Biochemist: A methionine on one strand marks the site we are considering on the lasso peptide biosynthesis B2 protein from Lachnospiraceae. Its partner is a 63-residue helical minibinder.

The target sequence is: MNVVNFFKINPNKKMTLAIYGLTAFYRAQMLLIPSKKLEQHWGDKGVESPEEDTREHYWYAYCVSCEVNRIADKTPWESKCLVRALTARFLLHRKSILTTMYLGVGKDEQGSMIAHAWLRCGDKYVTGGDGSSYATVAKFCM

The starting binder is: MKELKRIMEKVERGEATEEDVLRAVILALQYSPEMIKSPEDRKIKLEKGEKFVKLAKKLEAER

Folding the sequences together gives this model.
Amino acid sequence: MNVVNFFKINPNKKMTLAIYGLTAFYRAQMLLIPSKKLEQHWGDKGVESPEEDTREHYWYAYCVSCEVNRIADKTPWESKCLVRALTARFLLHRKSILTTMYLGVGKDEQGSMIAHAWLRCGDKYVTGGDGSSYATVAKFCM
Amino acid sequence: MKELKRIMEKVERGEATEEDVLRAVILALQYSPEMIKSPEDRKIKLEKGEKFVKLAKKLEAER
Repeated sequence: MNVVNFFKINPNKKMTLAIYGLTAFYRAQMLLIPSKKLEQHWGDKGVESPEEDTREHYWYAYCVSCEVNRIADKTPWESKCLVRALTARFLLHRKSILTTMYLGVGKDEQGSMIAHAWLRCGDKYVTGGDGSSYATVAKFCM
Repeated sequence: MKELKRIMEKVERGEATEEDVLRAVILALQYSPEMIKSPEDRKIKLEKGEKFVKLAKKLEAER
């Protein structure tokens, strides 16, 4: 392991702290802000990001995906699909990486409605899976 | 919960718009899992959820 890789390992602690803060922030938004006002922050409605991206962007998106999911499983506040997608989107957007966040609806085994949110970067899915079990109702590019 | 139930009633009446569908999805994502665990709310969601998902699939296919 060289010095550059050592510092990359150490920056993961900063990403960890950022993800804890972001998930808390987005969860608080879910609880406190009306749905219409939340939507205003989600980027270009009805627009999709490119279907291909660079290897460098995919590597970063993969790192973000792993860390967001790992940390979201550990938070004392609920960090479900929308919180995860918004957190990952923020981290990718900060690196000028375009994403599409999808909102959709499907049914559970009991036939009840389940809403879901998932995030795509190029041809990779970052959080929330690929949405194949859900009918897409909206998409937001940022 | 109250606004989501209102939207689901619009779906039952055939009056729901694409914006109503989006709003309902966002509201469902905002809800705590505790709301889903109520037996009464779960039965209502089951019965009305099938129509909602069917409408969402129809709208998706029309885009």

Structural biologist: All the structures and binding effects here are computed estimates, and none has been tested by experiment.

Biochemist: Is the binder variant R23E/Q30K/D41M/F52L expected to have higher affinity?

Structural biologist: Yes, an increase is expected, and it becomes the baseline. On helix 2, E23 keeps a hydrogen bond to target S35 and gives up arginine's salt bridge with target E39, though its charge may suit neighbouring K36. K30 still bonds to the target backbone at M30 and I33. On helix 3, M41 makes no lasting contact, while L52 keeps target M113 and loses V105. This trial cannot apportion the credit.

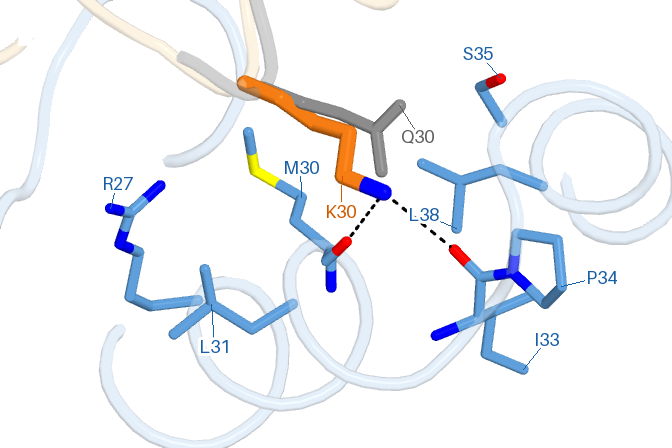
Q30K beside target R27, M30, I33 and S35, with the old side chain gray, the new one orange and target residues blue. Only one of the repeated predictions is pictured each time, with dashes for its possible hydrogen bonds; the discussion ignores those that don't recur across predictions.

Biochemist: My colleague thinks reverting with K30Q weakens binding. Is that true?

Structural biologist: No, predicted binding is comparable, so the baseline keeps K30. Glutamine loses a backbone hydrogen bond to target R27 but adds packing against S35 and L38. Both side chains donate hydrogen bonds to the target backbone at M30 and I33, which may explain the tie.

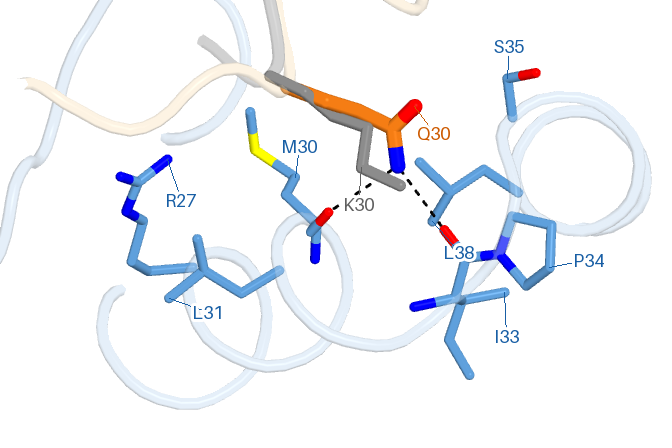
K30Q beside target M30, I33, S35 and L38.

Biochemist: Is I36E an upgrade?

Structural biologist: Yes, a predicted upgrade, and it is carried forward. The isoleucine on helix 2 has no stable partner on the target, whereas glutamate forms a salt bridge with target K80. That charge pairing probably supplies the gain, although binder V53 also settles against target M113.

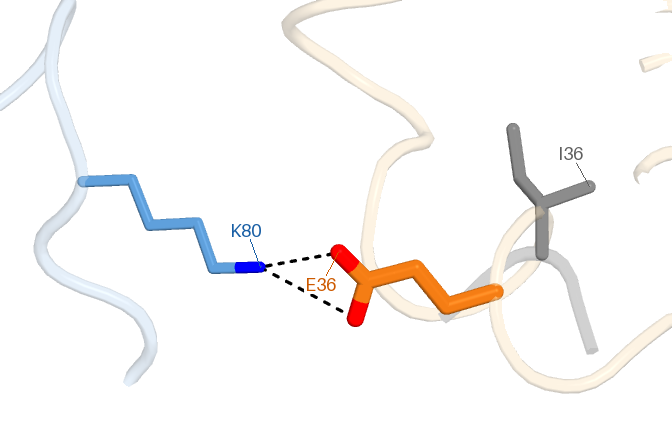
I36E beside target K80.

Biochemist: Should I expect I26N/E60V to raise affinity?

Structural biologist: No, a decrease is expected. Binder I26 rests against target S35 and W42; asparagine gains a hydrogen bond to E39 but leaves the tryptophan. On helix 3, V60 only grazes target A135 and T136, losing glutamate's hydrogen bond to the T136 backbone. Either loss could matter.

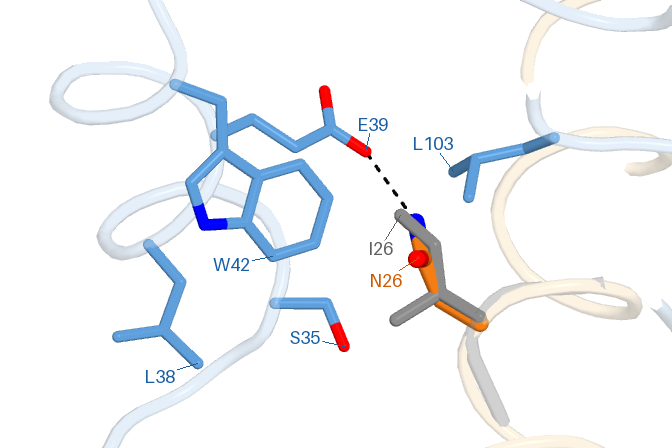
I26N among target S35, E39, W42 and L103.

Biochemist: Does I26A/G49K bind more poorly, as my colleague suspects?

Structural biologist: Yes, far more poorly by prediction. No reliable bound arrangement emerges, so there are no new contacts to read. Alanine may be too short to reach target W42 as I26 does, and lysine may crowd the spot where G49, on helix 3, skims target M113.

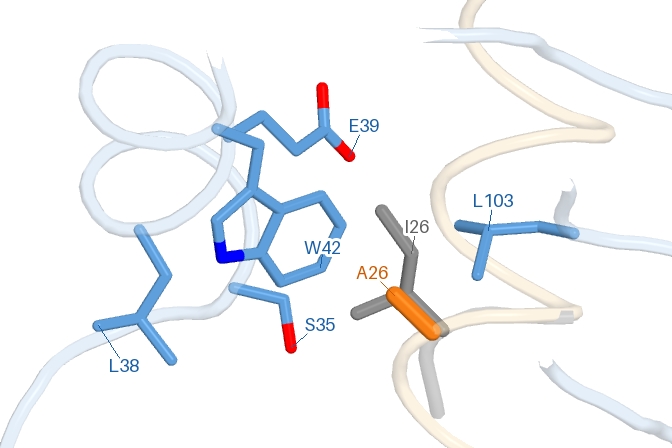
I26A with target S35, L38, W42 and L103.

Biochemist: Would V25R/L29Y/K30I/K57S count as an upgrade?

Structural biologist: No, a large predicted downgrade, and the binder cannot be placed with confidence. In the baseline, V25 lies against target G104 and V137, L29 meets target L82, A115 and H116, and K30 bonds to the target backbone, while K57 hardly reaches target A135. Adding charge and bulk at nonpolar contacts could be disruptive, but the cause remains unresolved.

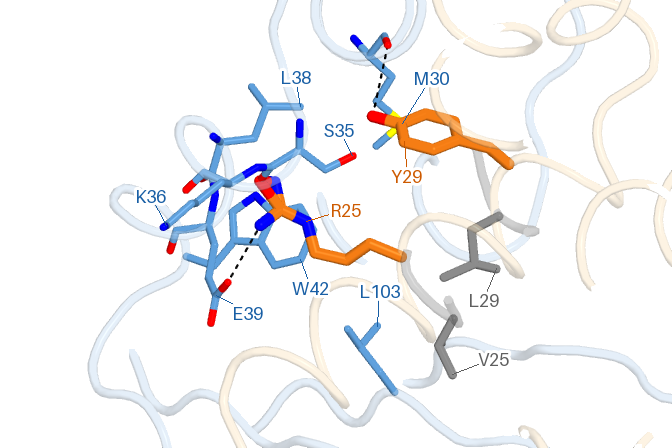
L29Y and V25R with target M30, S35, W42 and L103.

Biochemist: Is A56V expected to strengthen binding?

Structural biologist: No, weaker binding is expected. Alanine on helix 3 lightly brushes target V105, A135 and V137. Valine presses against them, while binder V53 loses target K107. My inference is that the branched side chain props the helix away from the strands, so added contact need not mean a better fit.

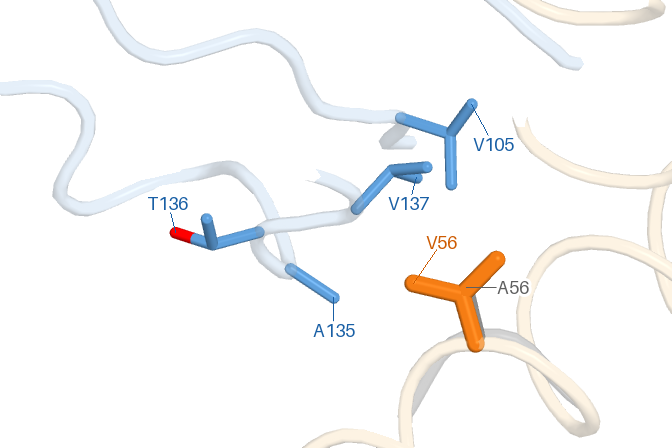
A56V facing target V105, A135 and V137.

Biochemist: My colleague expects poorer binding from V21F/L29Y. What is your opinion?

Structural biologist: The prediction agrees, by a wide margin. F21 touches target V137 just as valine does. Y29 keeps leucine's partners, extends to target M30, K80 and C81, and adds hydrogen bonds to the target backbone. However, binder L22 and V25 both lose target V137, suggesting that helix 2 shifts to accommodate the larger rings.

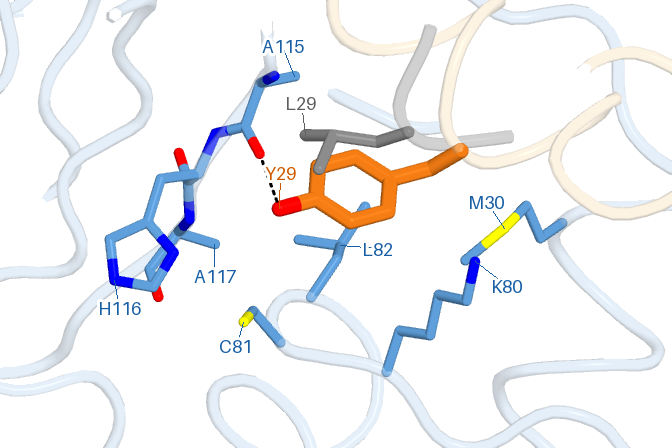
L29Y among target K80, L82, A115 and H116.

Biochemist: Is L22F/V25I/E60I/R63P a step up?

Structural biologist: No, it is modelled as a large step down. F22 leaves target V137 and reaches E39, L103 and F140, while I25 trades target G104 for V105. I60 loses the hydrogen bond to the target's T136 backbone, and P63, at the binder's tail, loses arginine's faint contact. Extra hydrophobic bulk may fit poorly, or the missing bond may matter.

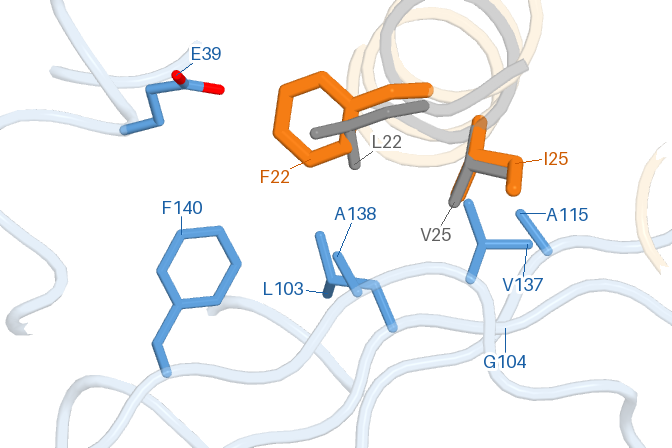
L22F and V25I near target L103, V137, A138 and F140.

Biochemist: Is higher affinity expected from K30I/L52Y/A56T/E60H?

Structural biologist: No, a large decrease is expected. Isoleucine cannot reproduce lysine's side-chain hydrogen bonds to target M30 and I33. T56 presses on target V105, A135 and V137, much as valine does there. Y52 retains target M113 and H60 still bonds to target T136, but binder E36 loses its salt bridge. Positions 30 and 56 are plausible suspects, though neither is isolated.

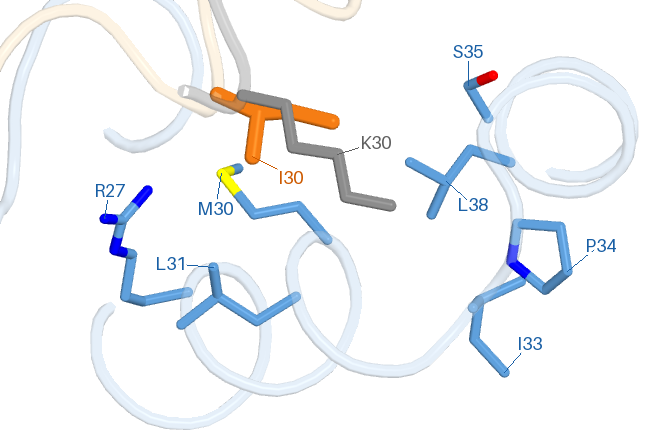
K30I beside target R27, M30 and I33.

Biochemist: Is my colleague justified in thinking L4F/K30Q binds less well?

Structural biologist: No, it is predicted to bind more strongly, and it becomes the baseline. From helix 1, F4 reaches target M113, which leucine does not steadily touch. Q30 preserves the bonds to target M30 and I33, and binder I26 gains target E39 and L103. Since K30Q alone is neutral in the earlier background, F4 is the likelier contributor, and aromatic rings generally pair well with methionine.

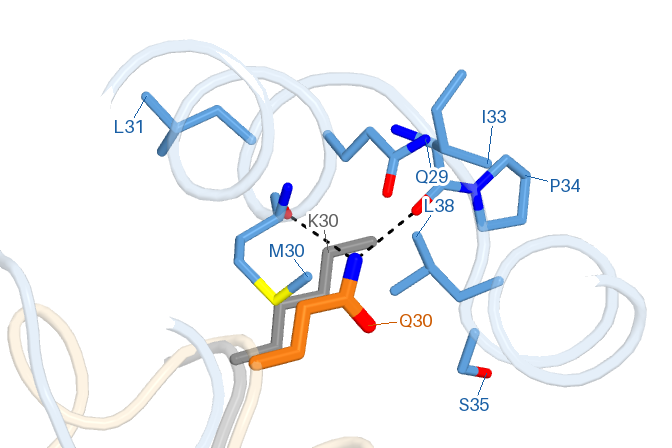
K30Q among target M30, L31, I33 and L38.

Biochemist: Does A28V/G49Y upgrade that baseline?

Structural biologist: No, the prediction is a large downgrade. Both original residues only skim target M113. V28 now contacts target M113 and A115, and Y49 meets target G106, K107 and M113, but binder V25 loses target V105 and binder L29 loses target A117. Small residues may be what lets these helices sit close.

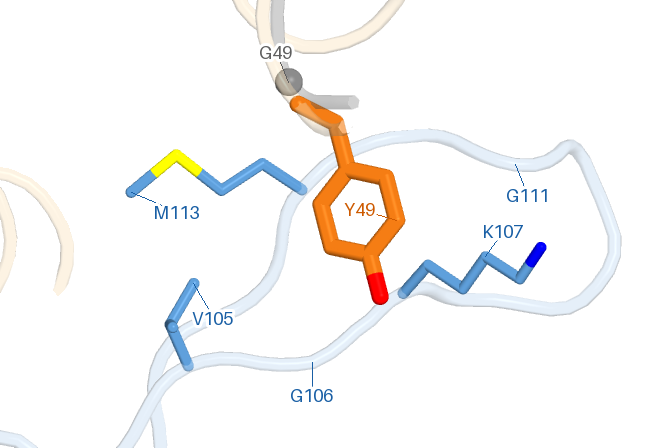
G49Y beside target G106, K107 and M113.

Biochemist: Would you expect L29Y/G49T to increase affinity?

Structural biologist: No, a large drop is expected. Y29 abandons leucine's contacts with target L103 and A115 through A117, and bonds to the target backbone from K80 to V83. T49 goes beyond glycine's light touch to bond with the target's M113 backbone. Binder V25 and I26 both lose packing, so the new polar contacts seem to be poor compensation.

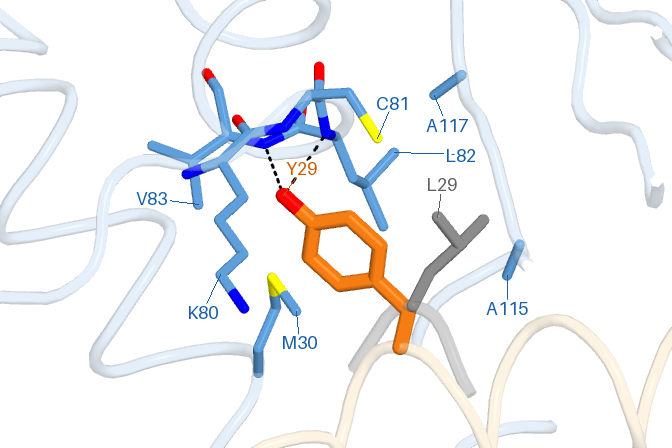
L29Y near target K80, C81, L82 and V83.

Biochemist: My colleague considers V21I/I26F/A28Q/L46Y a weaker binder. Do you agree?

Structural biologist: Yes, it is predicted to be much weaker. I21 and F26 keep their predecessors' partners, Y46 adds target Q110, and Q28 extends along target M113 to A115, bonding to the backbone. Meanwhile binder V25 exchanges target V105 and V137 for A115. Crowding may displace helix 2, but I cannot blame a single mutation.

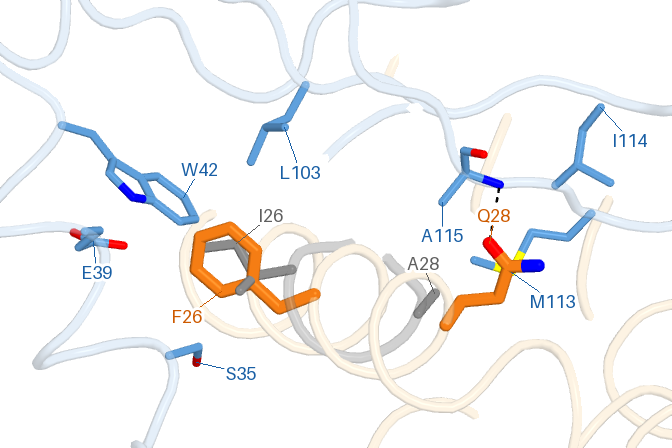
I26F and A28Q with target W42, L103, M113 and A115.

Biochemist: Is E19Q/S32Y an upgrade?

Structural biologist: No, more of a predicted sidegrade, and the baseline stands. On helix 2, Q19 bonds to target K45 where glutamate has no steady partner, and Y32 leans on target K80, which serine only brushes. Losses elsewhere, including binder I26 against target L103, may cancel those gains.

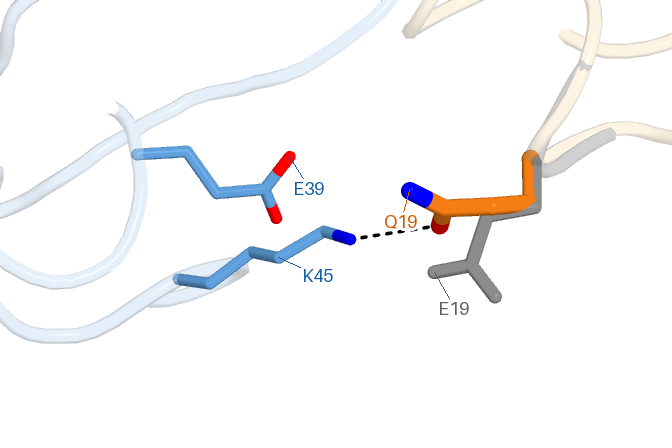
E19Q near target E39 and K45.

Biochemist: Is A24R expected to improve affinity?

Structural biologist: No, a large decrease is expected. Alanine on helix 2 scarcely meets target M113. Arginine lies against it, while binder F4 loses that methionine and binder V25 and I26 lose target V105 and L103, respectively. The long, charged side chain probably intrudes on existing nonpolar packing.

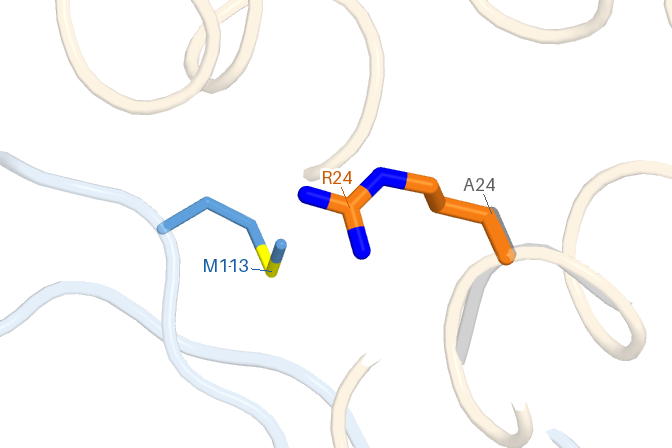
A24R beside target M113.

Biochemist: Is it true, as my colleague thinks, that L29F/K45M/L46D/V53I binds more poorly?

Structural biologist: Yes, modelled binding is weaker. F29 keeps leucine's partners and adds target C81. On helix 3, D46 replaces packing against target S112 with a hydrogen bond, and I53 adds target M113. However, M45 lacks the backbone-to-backbone bond with target M113, and binder V25 and I26 lose strand contacts. A small shift in seating could explain it.

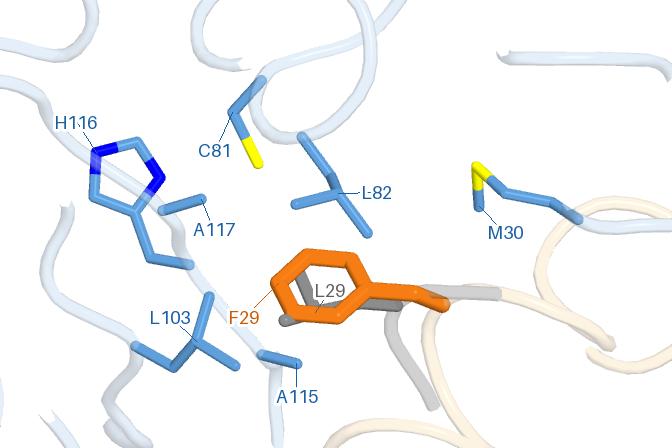
L29F among target C81, L82, L103 and A115.

Biochemist: Would you call Y31L/E34Q an upgrade?

Structural biologist: No, a computed sidegrade, so neither mutation is kept. L31 loses tyrosine's glancing contact with target M30, and Q34 gives up the salt bridge with target R27. Binder Q30 gains target S35. These two helix 2 positions appear tolerant, unless their effects offset each other.

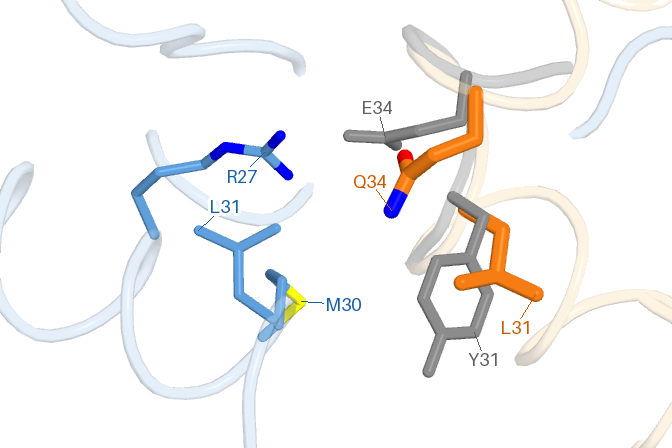
E34Q and Y31L near target R27, M30 and L31.

Biochemist: Is an affinity gain expected for F4M/L29K/K45Y/V53H?

Structural biologist: No, a decrease is expected. M4 loses the ring's contact with target M113. K29 bonds to the target's A115 backbone but loses L103, H116 and A117, while Y45 and H53 preserve the earlier contacts. Losing the ring and placing a charge in a largely nonpolar pocket are both plausible costs.

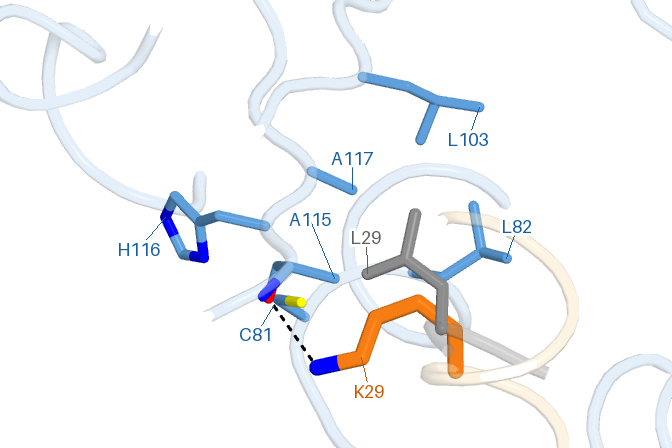
L29K among target C81, L82, L103 and A115.

Biochemist: Which design ranks best overall?

Structural biologist: The baseline established by L4F/K30Q. It differs from the start by L4F/R23E/I36E/D41M/F52L, with position 30 back at glutamine. It is predicted to bind far better than the start, and its interface is modelled with confidence.

Its sequence is: MKEFKRIMEKVERGEATEEDVLEAVILALQYSPEMEKSPEMRKIKLEKGEKLVKLAKKLEAER

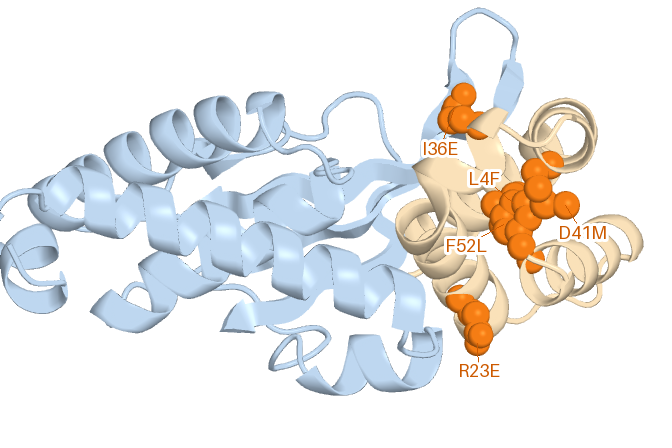
The whole final complex, with the target pale blue, the binder pale orange and side chains that differ from the start as orange spheres.

Biochemist: So what does this target want from a binder?

Structural biologist: The predictions favor medium-sized aliphatic side chains along helix 2: V21, L22 and V25 against target V105, V137 and A138, I26 against target W42 and L103, and L29 in the pocket around target L82 and A115. Binder position 30 suits a hydrogen-bond donor, either glutamine or lysine. Around target M113, they favor an aromatic F4, packing from L52 and a backbone bond from binder K45, with binder V53 covering target V105 to K107.

Acidic residues suit the edges. Binder E23 pairs with target K36, E50 with target K107, and E60 with the target's T136 backbone. Binder E36 is also favored, though its bridge to target K80 is not a steady feature of the final model.

The clearest things to avoid are arginine at binder position 24 and valine at 56, each unfavorable alone. Combined mutations also argue, less directly, against replacing I26 or L29 and against enlarging A28 or G49. Across these variants, the predictions favor preserving close nonpolar packing over adding contacts at its expense.